The target was gamma-glutamyl-hercynylcysteine sulfoxide hydrolase from Nocardiaceae.

Target sequence: MCRHLGYLGPARGVADVLTAGANSLRVQSWAPKDMRGGGTINADGFGAAWWGPRGVGSYRNAMPIWSDPAIDNTLADVESTAVVAAVRSATVGMPIERTACAPFTDEQWAFSHNGVVFGFPDVLVELASDIPTRDLLTLPAPTDSAVLWVVLKRLFQDHEPEKALRQLASRVLAASPNPRLNLLLGDGRNLYATTVYHSLAVLDTGDSVTIASEPLDDDPRWNPIGDHKFVCANPGSVDITDLD

Starting nanobody, numbered sequentially along the chain: QVQLQESGGGLVQAGGSLRLSCAASGHTFSIKNIGWFRQAPGKEREFVGAIRWNSRIRSYADSVKDRFTISRDNAKNTVYLEMNNLKPEDTAVYYCAAVVYSAGITYESGDYNYWGQGTQVTVSS

Folding the sequences together gives this model.
Amino acid sequence: MCRHLGYLGPARGVADVLTAGANSLRVQSWAPKDMRGGGTINADGFGAAWWGPRGVGSYRNAMPIWSDPAIDNTLADVESTAVVAAVRSATVGMPIERTACAPFTDEQWAFSHNGVVFGFPDVLVELASDIPTRDLLTLPAPTDSAVLWVVLKRLFQDHEPEKALRQLASRVLAASPNPRLNLLLGDGRNLYATTVYHSLAVLDTGDSVTIASEPLDDDPRWNPIGDHKFVCANPGSVDITDLD
Amino acid sequence: QVQLQESGGGLVQAGGSLRLSCAASGHTFSIKNIGWFRQAPGKEREFVGAIRWNSRIRSYADSVKDRFTISRDNAKNTVYLEMNNLKPEDTAVYYCAAVVYSAGITYESGDYNYWGQGTQVTVSS
């Protein structure tokens, strides 16, 4: 089980986004409150992506978020109005390495998958069949989550972001037995999320929105998101609908 | 202790628009959600959408997604349901309801504490 977070609002330090609150993403990595499906410590890496004047910035490391000095040093000086971040607990048999850590990024997007695609790789062969050979040969990592990222980027060619993410979730649900598909996608202006099995909550403060695997604090405005939901959020609105 | 009054119902042609209002009074500080439900003759009351009282977090049923919008005017303690591109299957009595204890959006009609009397919406083809 991984954990992820998306933030849109007034500029904040990236380190502040990862570490603020009594149940921050950093705290959740070693002391999670939601342990459904046998929750564990997220010691297999972390990452953050942010949007700045020069495009998408990112930082990822295979070490636990609580042990990486970059949080208090390098990332402390980076500010952004938009952050996507994740902490990782690798599925058995998956590599523990920097390039397997979410969020996966390109020049526009940041993507995180919290969950498992049971039956990988076999169940994803048909879904990945339209992916150019070069993109398959250059996967960030040999993981179910990395394949989902590359498939999603293909879907952006034919679909708006919301429809692309819904179609990805729908096709994985049809192909895998009881998959776990909490997906989080950001472009610096919008956040999109799905829930399949794992927890999610959203906080709207009026000028900011935060989506997180667990509430970051005891603010009574935290709204838990039910199972099989789709969330579309930006500064000014949060819309929750059924995923299916 | 919370009173809800719907208004704005009526007859409209398919493709048309209506805006329903839900005015809340009484102990409104206790409200956590306002929800909209509808009930066609012979059918169960169904969820249309809801809004958190003090935020912009909203949820919509799939059948009305992209056509209906919920908004709030804090100064008037009023929630609106803006219905666009109406279809004959949207014909129903529309109710607003309030829940006074909830951690999040509440979807089940049985979990709502206070109800308005309803307003009729009729969409002709």

All structures and binding changes described here were computed predictions, not measurements.

With V99A + A103E in place, the target was predicted to be better engaged than by the starting nanobody. Both swaps were in CDR3. Position 99 made no lasting contact as either valine or alanine. The binder's Ala103 had rested against the target's Pro224, whereas Glu103 only grazed Trp222, Asn223 and Pro224. These contacts did not explain the gain, and neither swap could be credited alone. Both were carried forward.

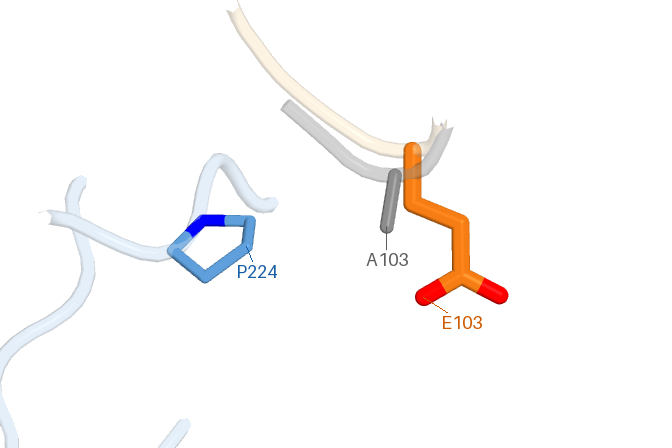
A103E beside the target's Pro224, with the old side chain in gray, the new one in orange and target residues in blue. Each close-up shows one of several predicted models, with close polar atoms joined by dashes; the discussion ignores those that don't recur across predictions.

When R52S + I57N + I105L was modeled, the complex was severely destabilized relative to the best design so far, and the binder could not be placed reliably. In CDR2, Arg52 had hydrogen-bonded to the target's Asn223, and Ile57 had nestled against Asp204, Asn223 and Val238. In CDR3, Ile105 had made a backbone hydrogen bond to that same Asn223. Serine lacks arginine's reach and asparagine is a polar substitute for isoleucine, so the CDR2 swaps were plausible causes, but all three partners of Asn223 had changed at once.

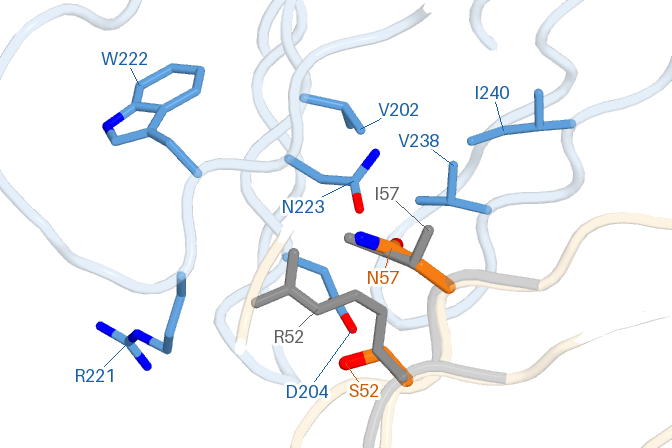
I57N and R52S overlaid on the earlier pose, near the target's Asp204, Arg221, Asn223 and Val238.

Carrying R52P + R56F + I57L, the binder was predicted to fall far short of the best design so far, with no dependable docking position. The binder's Arg56 had lain against the target's Gly236 and used its backbone to hydrogen-bond to Asp204 and Val238, which phenylalanine could in principle also do. Proline, however, could not replace Arg52's bond to Asn223 and might have distorted CDR2. Leucine kept position 57 hydrophobic but moved the branch point of the side chain, possibly spoiling its fit against Val238.

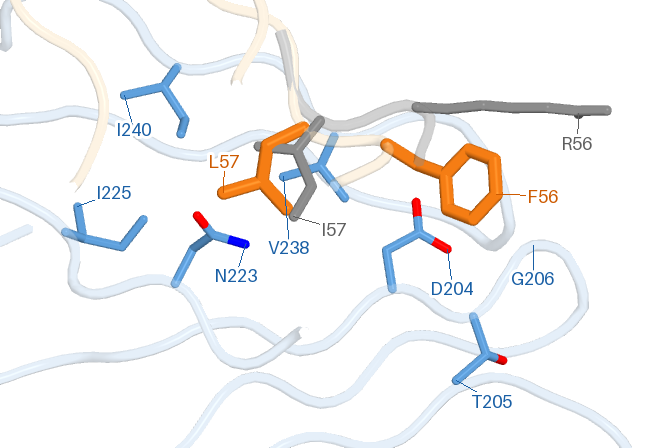
I57L and R56F with the target's Asp204, Gly206, Asn223, Val238 and Ile240.

In the S55R + R58K + I105V variant, predicted recognition of the target was far poorer, and no convincing complex emerged. The binder's small Ser55 had sat against the target's Asp204, where arginine offered a complementary charge but perhaps too much bulk. Arg58 of CDR2 had formed a salt bridge with Asp239 while its backbone paired with those of Val238 and Ile240, much as neighboring strands do in a sheet. Lysine kept the charge but not the forked, hydrogen-bonding guanidinium group. With Ile105 also shortened beside Asn223, the loss could not be traced to one swap.

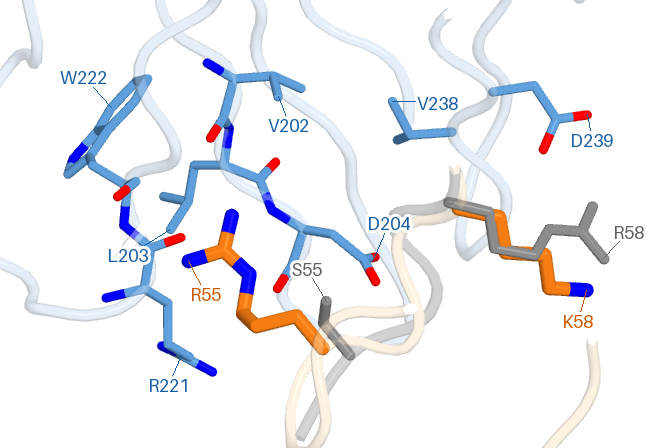
S55R and R58K overlaid on the earlier pose, near the target's Asp204, Arg221, Val238 and Asp239.

For the R58G + G104K + I105F variant, the predicted affinity declined steeply and the binding mode became uncertain. Glycine at 58 removed the side chain that had paired with the target's Asp239, and probably loosened a stretch of backbone that hydrogen-bonded to the target. In CDR3, Gly104 had only brushed Asn223 and Pro224, next to Ile105's backbone bond. Larger side chains at both positions may have crowded that target loop or changed the binder's own turn.

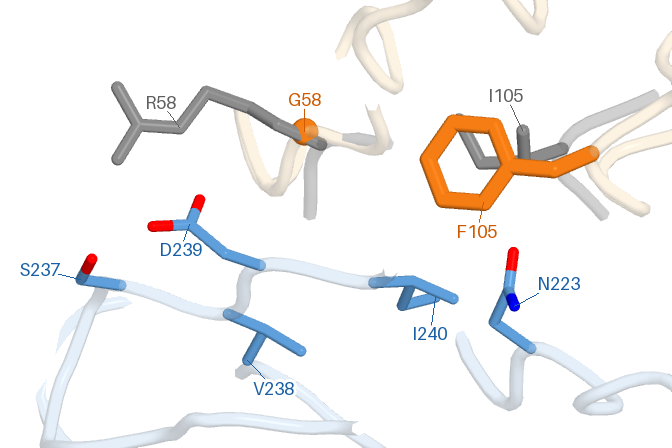
R58G and I105F overlaid on the earlier pose, with the target's Asn223, Ser237, Val238, Asp239 and Ile240.

Following R58I, the binder was expected to bind much more weakly, and it had no well-defined position on the target. This single swap isolated Arg58. Isoleucine is generally comfortable in a strand and can make the same backbone hydrogen bonds, but it cannot form a salt bridge with the target's Asp239. The likely lesson was that the side chain mattered here as well as the backbone pairing.

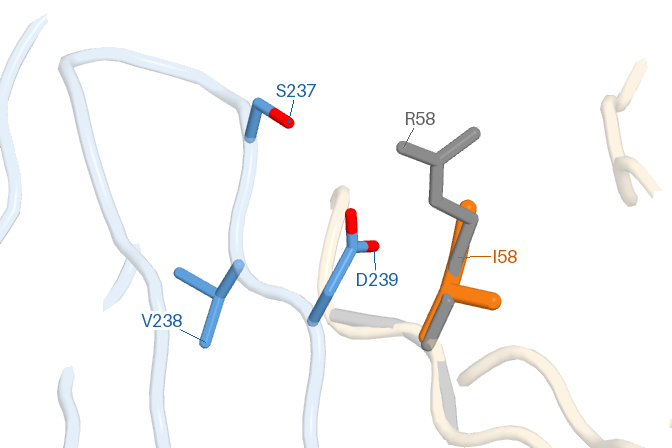
R58I overlaid on the earlier pose, beside the target's Ser237, Val238 and Asp239.

With I57V + Y107R in place, the target was engaged far less well in the prediction than by the best design so far, and the docking was unreliable. Valine took just one carbon from the side chain that had fitted among the target's Asp204, Asn223 and Val238. Tyr107 of CDR3 had leaned on the target's Lys229, so arginine there risked setting one positive charge against another. Looser packing, repulsion or both could have been responsible.

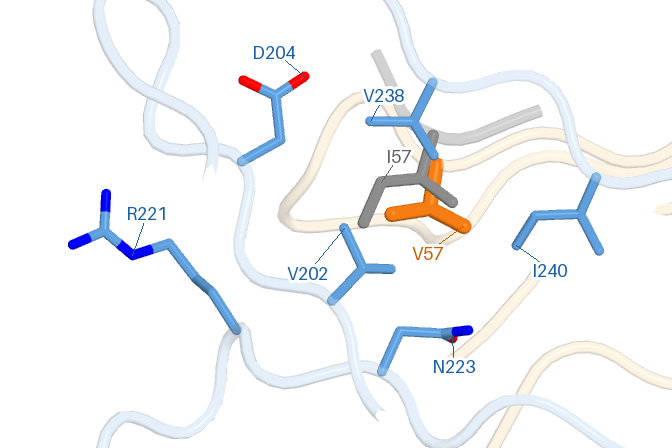
I57V among the target's Val202, Asp204, Asn223, Val238 and Ile240.

When R56N was modeled, the complex was stabilized. Like the arginine before it, the binder's Asn56 lay against the target's Gly236 and made backbone hydrogen bonds to Asp204 and Val238. The position evidently worked largely through its main chain and did not need a long, charged side chain. Asparagine readily adopts turn conformations and may have suited this bend in CDR2, though the retained contacts did not themselves account for the gain. The swap was kept.

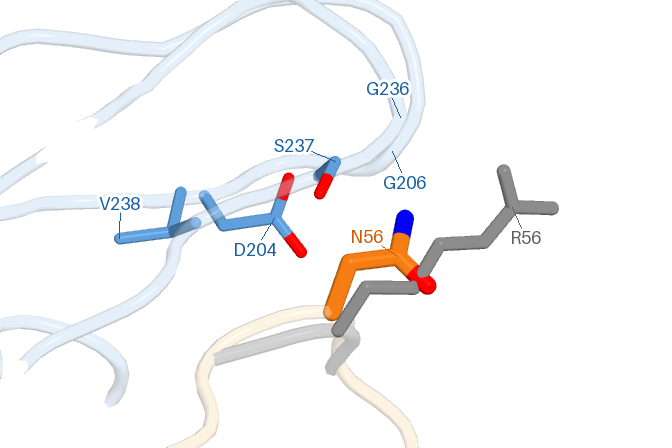
R56N with the target's Asp204, Gly206, Gly236, Ser237 and Val238.

With F29S + N54D + N113D added, the binder was predicted to outperform the best design so far. Position 29 in CDR1 and position 113 in CDR3 had no persistent target contact before or after. In CDR2, Asn54 had also been free of the target, but Asp54 settled against the target's Arg221, a sensible neighbor for a carboxylate, although no salt bridge was seen. The binder's Arg52 gained packing against Arg221 and Asn223, and Ile57 now reached Ile240. That pattern pointed to Asp54 without separating it from the other two swaps, and all three were carried forward.

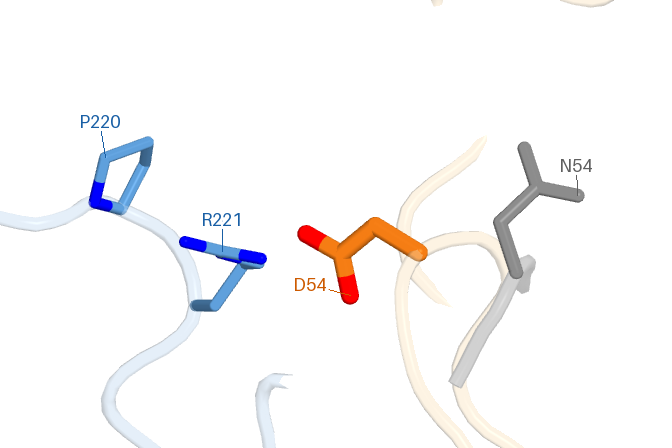
N54D beside the target's Pro220 and Arg221.

In the G110S variant, predicted recognition of the target was essentially intact. This CDR3 position had no regular contact with the target as glycine or as serine, consistent with a small side chain making little difference there. The swap was not adopted.

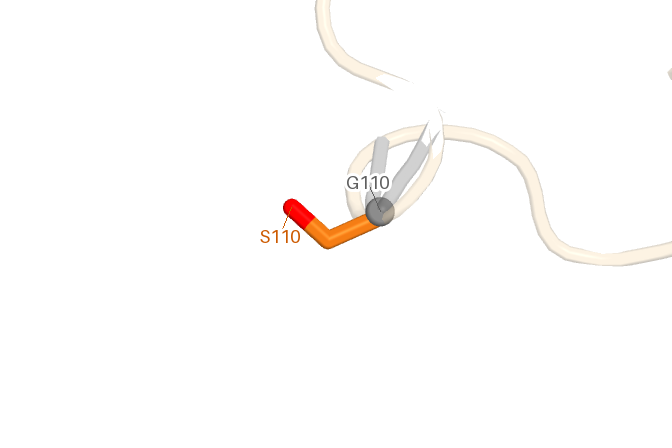
G110S, with no target residue close enough to be drawn.

For the I57Q + G104Y variant, the computed affinity dropped sharply, and no trustworthy arrangement of the two proteins was found. The binder's Ile57 had by now been touching Asp204, Asn223, Val238 and Ile240, and glutamine offered a polar amide to that partly hydrophobic patch. Tyrosine at 104 introduced a large ring where glycine had just skimmed Asn223 and Pro224. Asparagine, leucine, valine and glutamine at 57 had all accompanied large losses, but always alongside other swaps, so a strict need for isoleucine remained an inference.

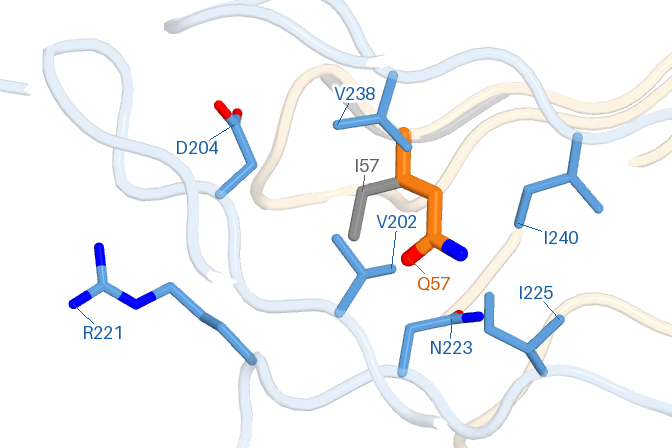
I57Q overlaid on the earlier pose, among the target's Val202, Asp204, Asn223, Val238 and Ile240.

Following D54Q + R58I, the binder was predicted to bind more weakly than the best design so far. Unlike the earlier R58I variant, it stayed docked, which showed what isoleucine could preserve. Its backbone still paired with the target's Val238 and Ile240, but Arg58's salt bridge to Asp239 and hydrogen bond to Ser237 were gone. Gln54 made no lasting contact with Arg221, and the binder's Arg52 lost its packing there too. Ile57 came away from Ile240 and Asn56 lost a hydrogen bond to the backbone of Gly236. New hydrogen bonds from Ser55 and Asn56 to Asp204 apparently did not compensate.

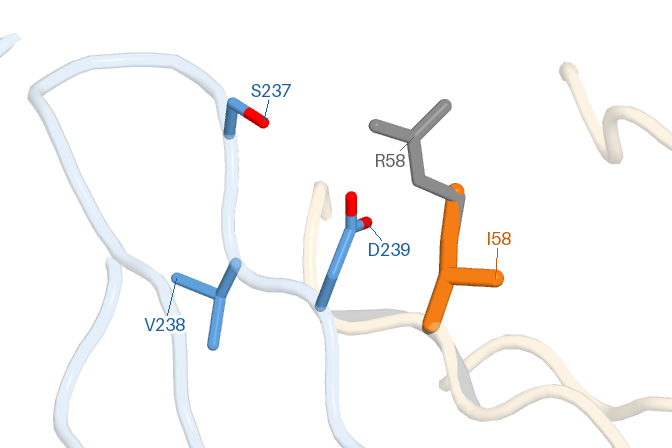
R58I beside the target's Ser237, Val238 and Asp239.

With D54S + E103A in place, the modeled target was engaged less well than by the best design so far. Ala103, a return to the starting residue, only grazed the target's loop around Pro224, much as glutamate had. Ser54 gave up the contact with Arg221, and the binder's Arg52 lost both its packing there and its hydrogen bonds to Asn223 and the backbone of Pro220. Since asparagine, glutamine and serine at 54 all failed to engage Arg221, aspartate may have been helping to hold the two arginines together. A contribution from position 103 could not be excluded.

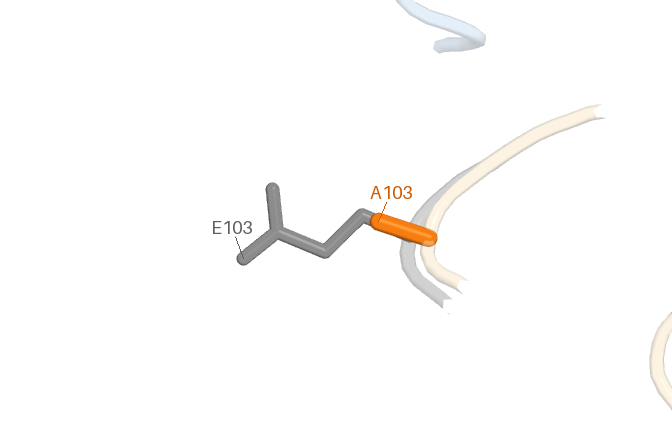
E103A, with no target residue close enough to be drawn.

When R52S + S55Y was modeled, the complex was strongly destabilized and its geometry could not be settled. The binder's Arg52 had spanned the target's Pro220, Arg221 and Asn223 with hydrogen bonds and packing that a serine would probably be too short to supply. Tyrosine at 55, like arginine earlier, put a large side chain where serine had sat against Asp204. Either change could have upset CDR2.

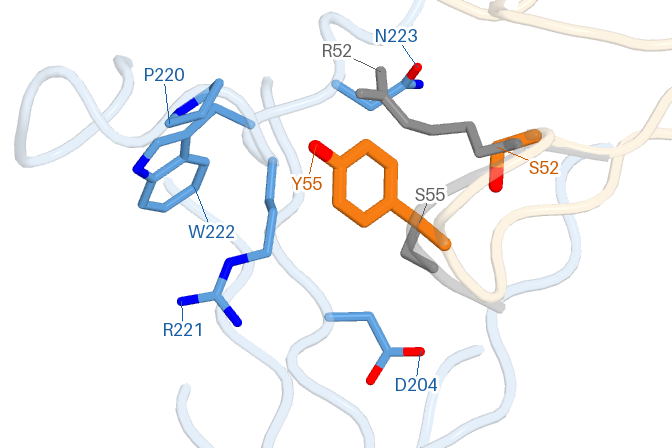
R52S and S55Y with the target's Asp204, Pro220, Arg221, Trp222 and Asn223.

The best design overall was the ninth variant, which carried F29S + N54D + R56N + V99A + A103E + N113D. It had a confidently modeled interface and was predicted to bind far better than the starting nanobody.

Final sequence: QVQLQESGGGLVQAGGSLRLSCAASGHTSSIKNIGWFRQAPGKEREFVGAIRWDSNIRSYADSVKDRFTISRDNAKNTVYLEMNNLKPEDTAVYYCAAAVYSEGITYESGDYDYWGQGTQVTVSS

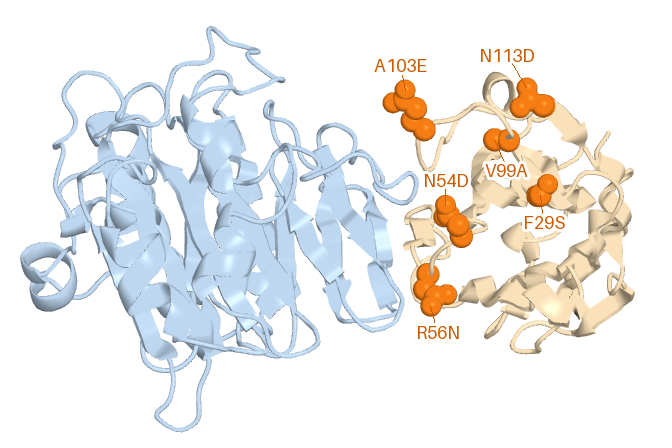
The whole final complex, with the target in pale blue, the binder in pale orange and the side chains that differ from the start as orange spheres.

The predictions favored a binder that laid CDR2 and the adjoining framework along the target's edge, with the backbones of Asn56, Arg58 and Tyr60 pairing with Val238 and Ile240, and Ser59 also holding Ile240. The clearest side-chain preferences, each tested alone, were arginine at 58, facing Asp239, and asparagine over arginine at 56. The combined swaps suggested a long hydrogen-bond donor at 52 for Pro220 and Asn223, aspartate at 54 beside Arg221, a small residue at 55 against Asp204, and isoleucine at 57 for the patch around Val238. In CDR3, the favored designs kept Gly104, Ile105 with its backbone bond to Asn223, and Tyr107 against Lys229. The framework's Asp62 and Lys65 remained near like charges on the target, Asp242 and Arg166 respectively, and were never varied. On these predictions, the changes to avoid were shortening Arg52, replacing Arg58, reshaping Ile57, adding bulk at 55 or 104, and bringing a positive charge up to Lys229.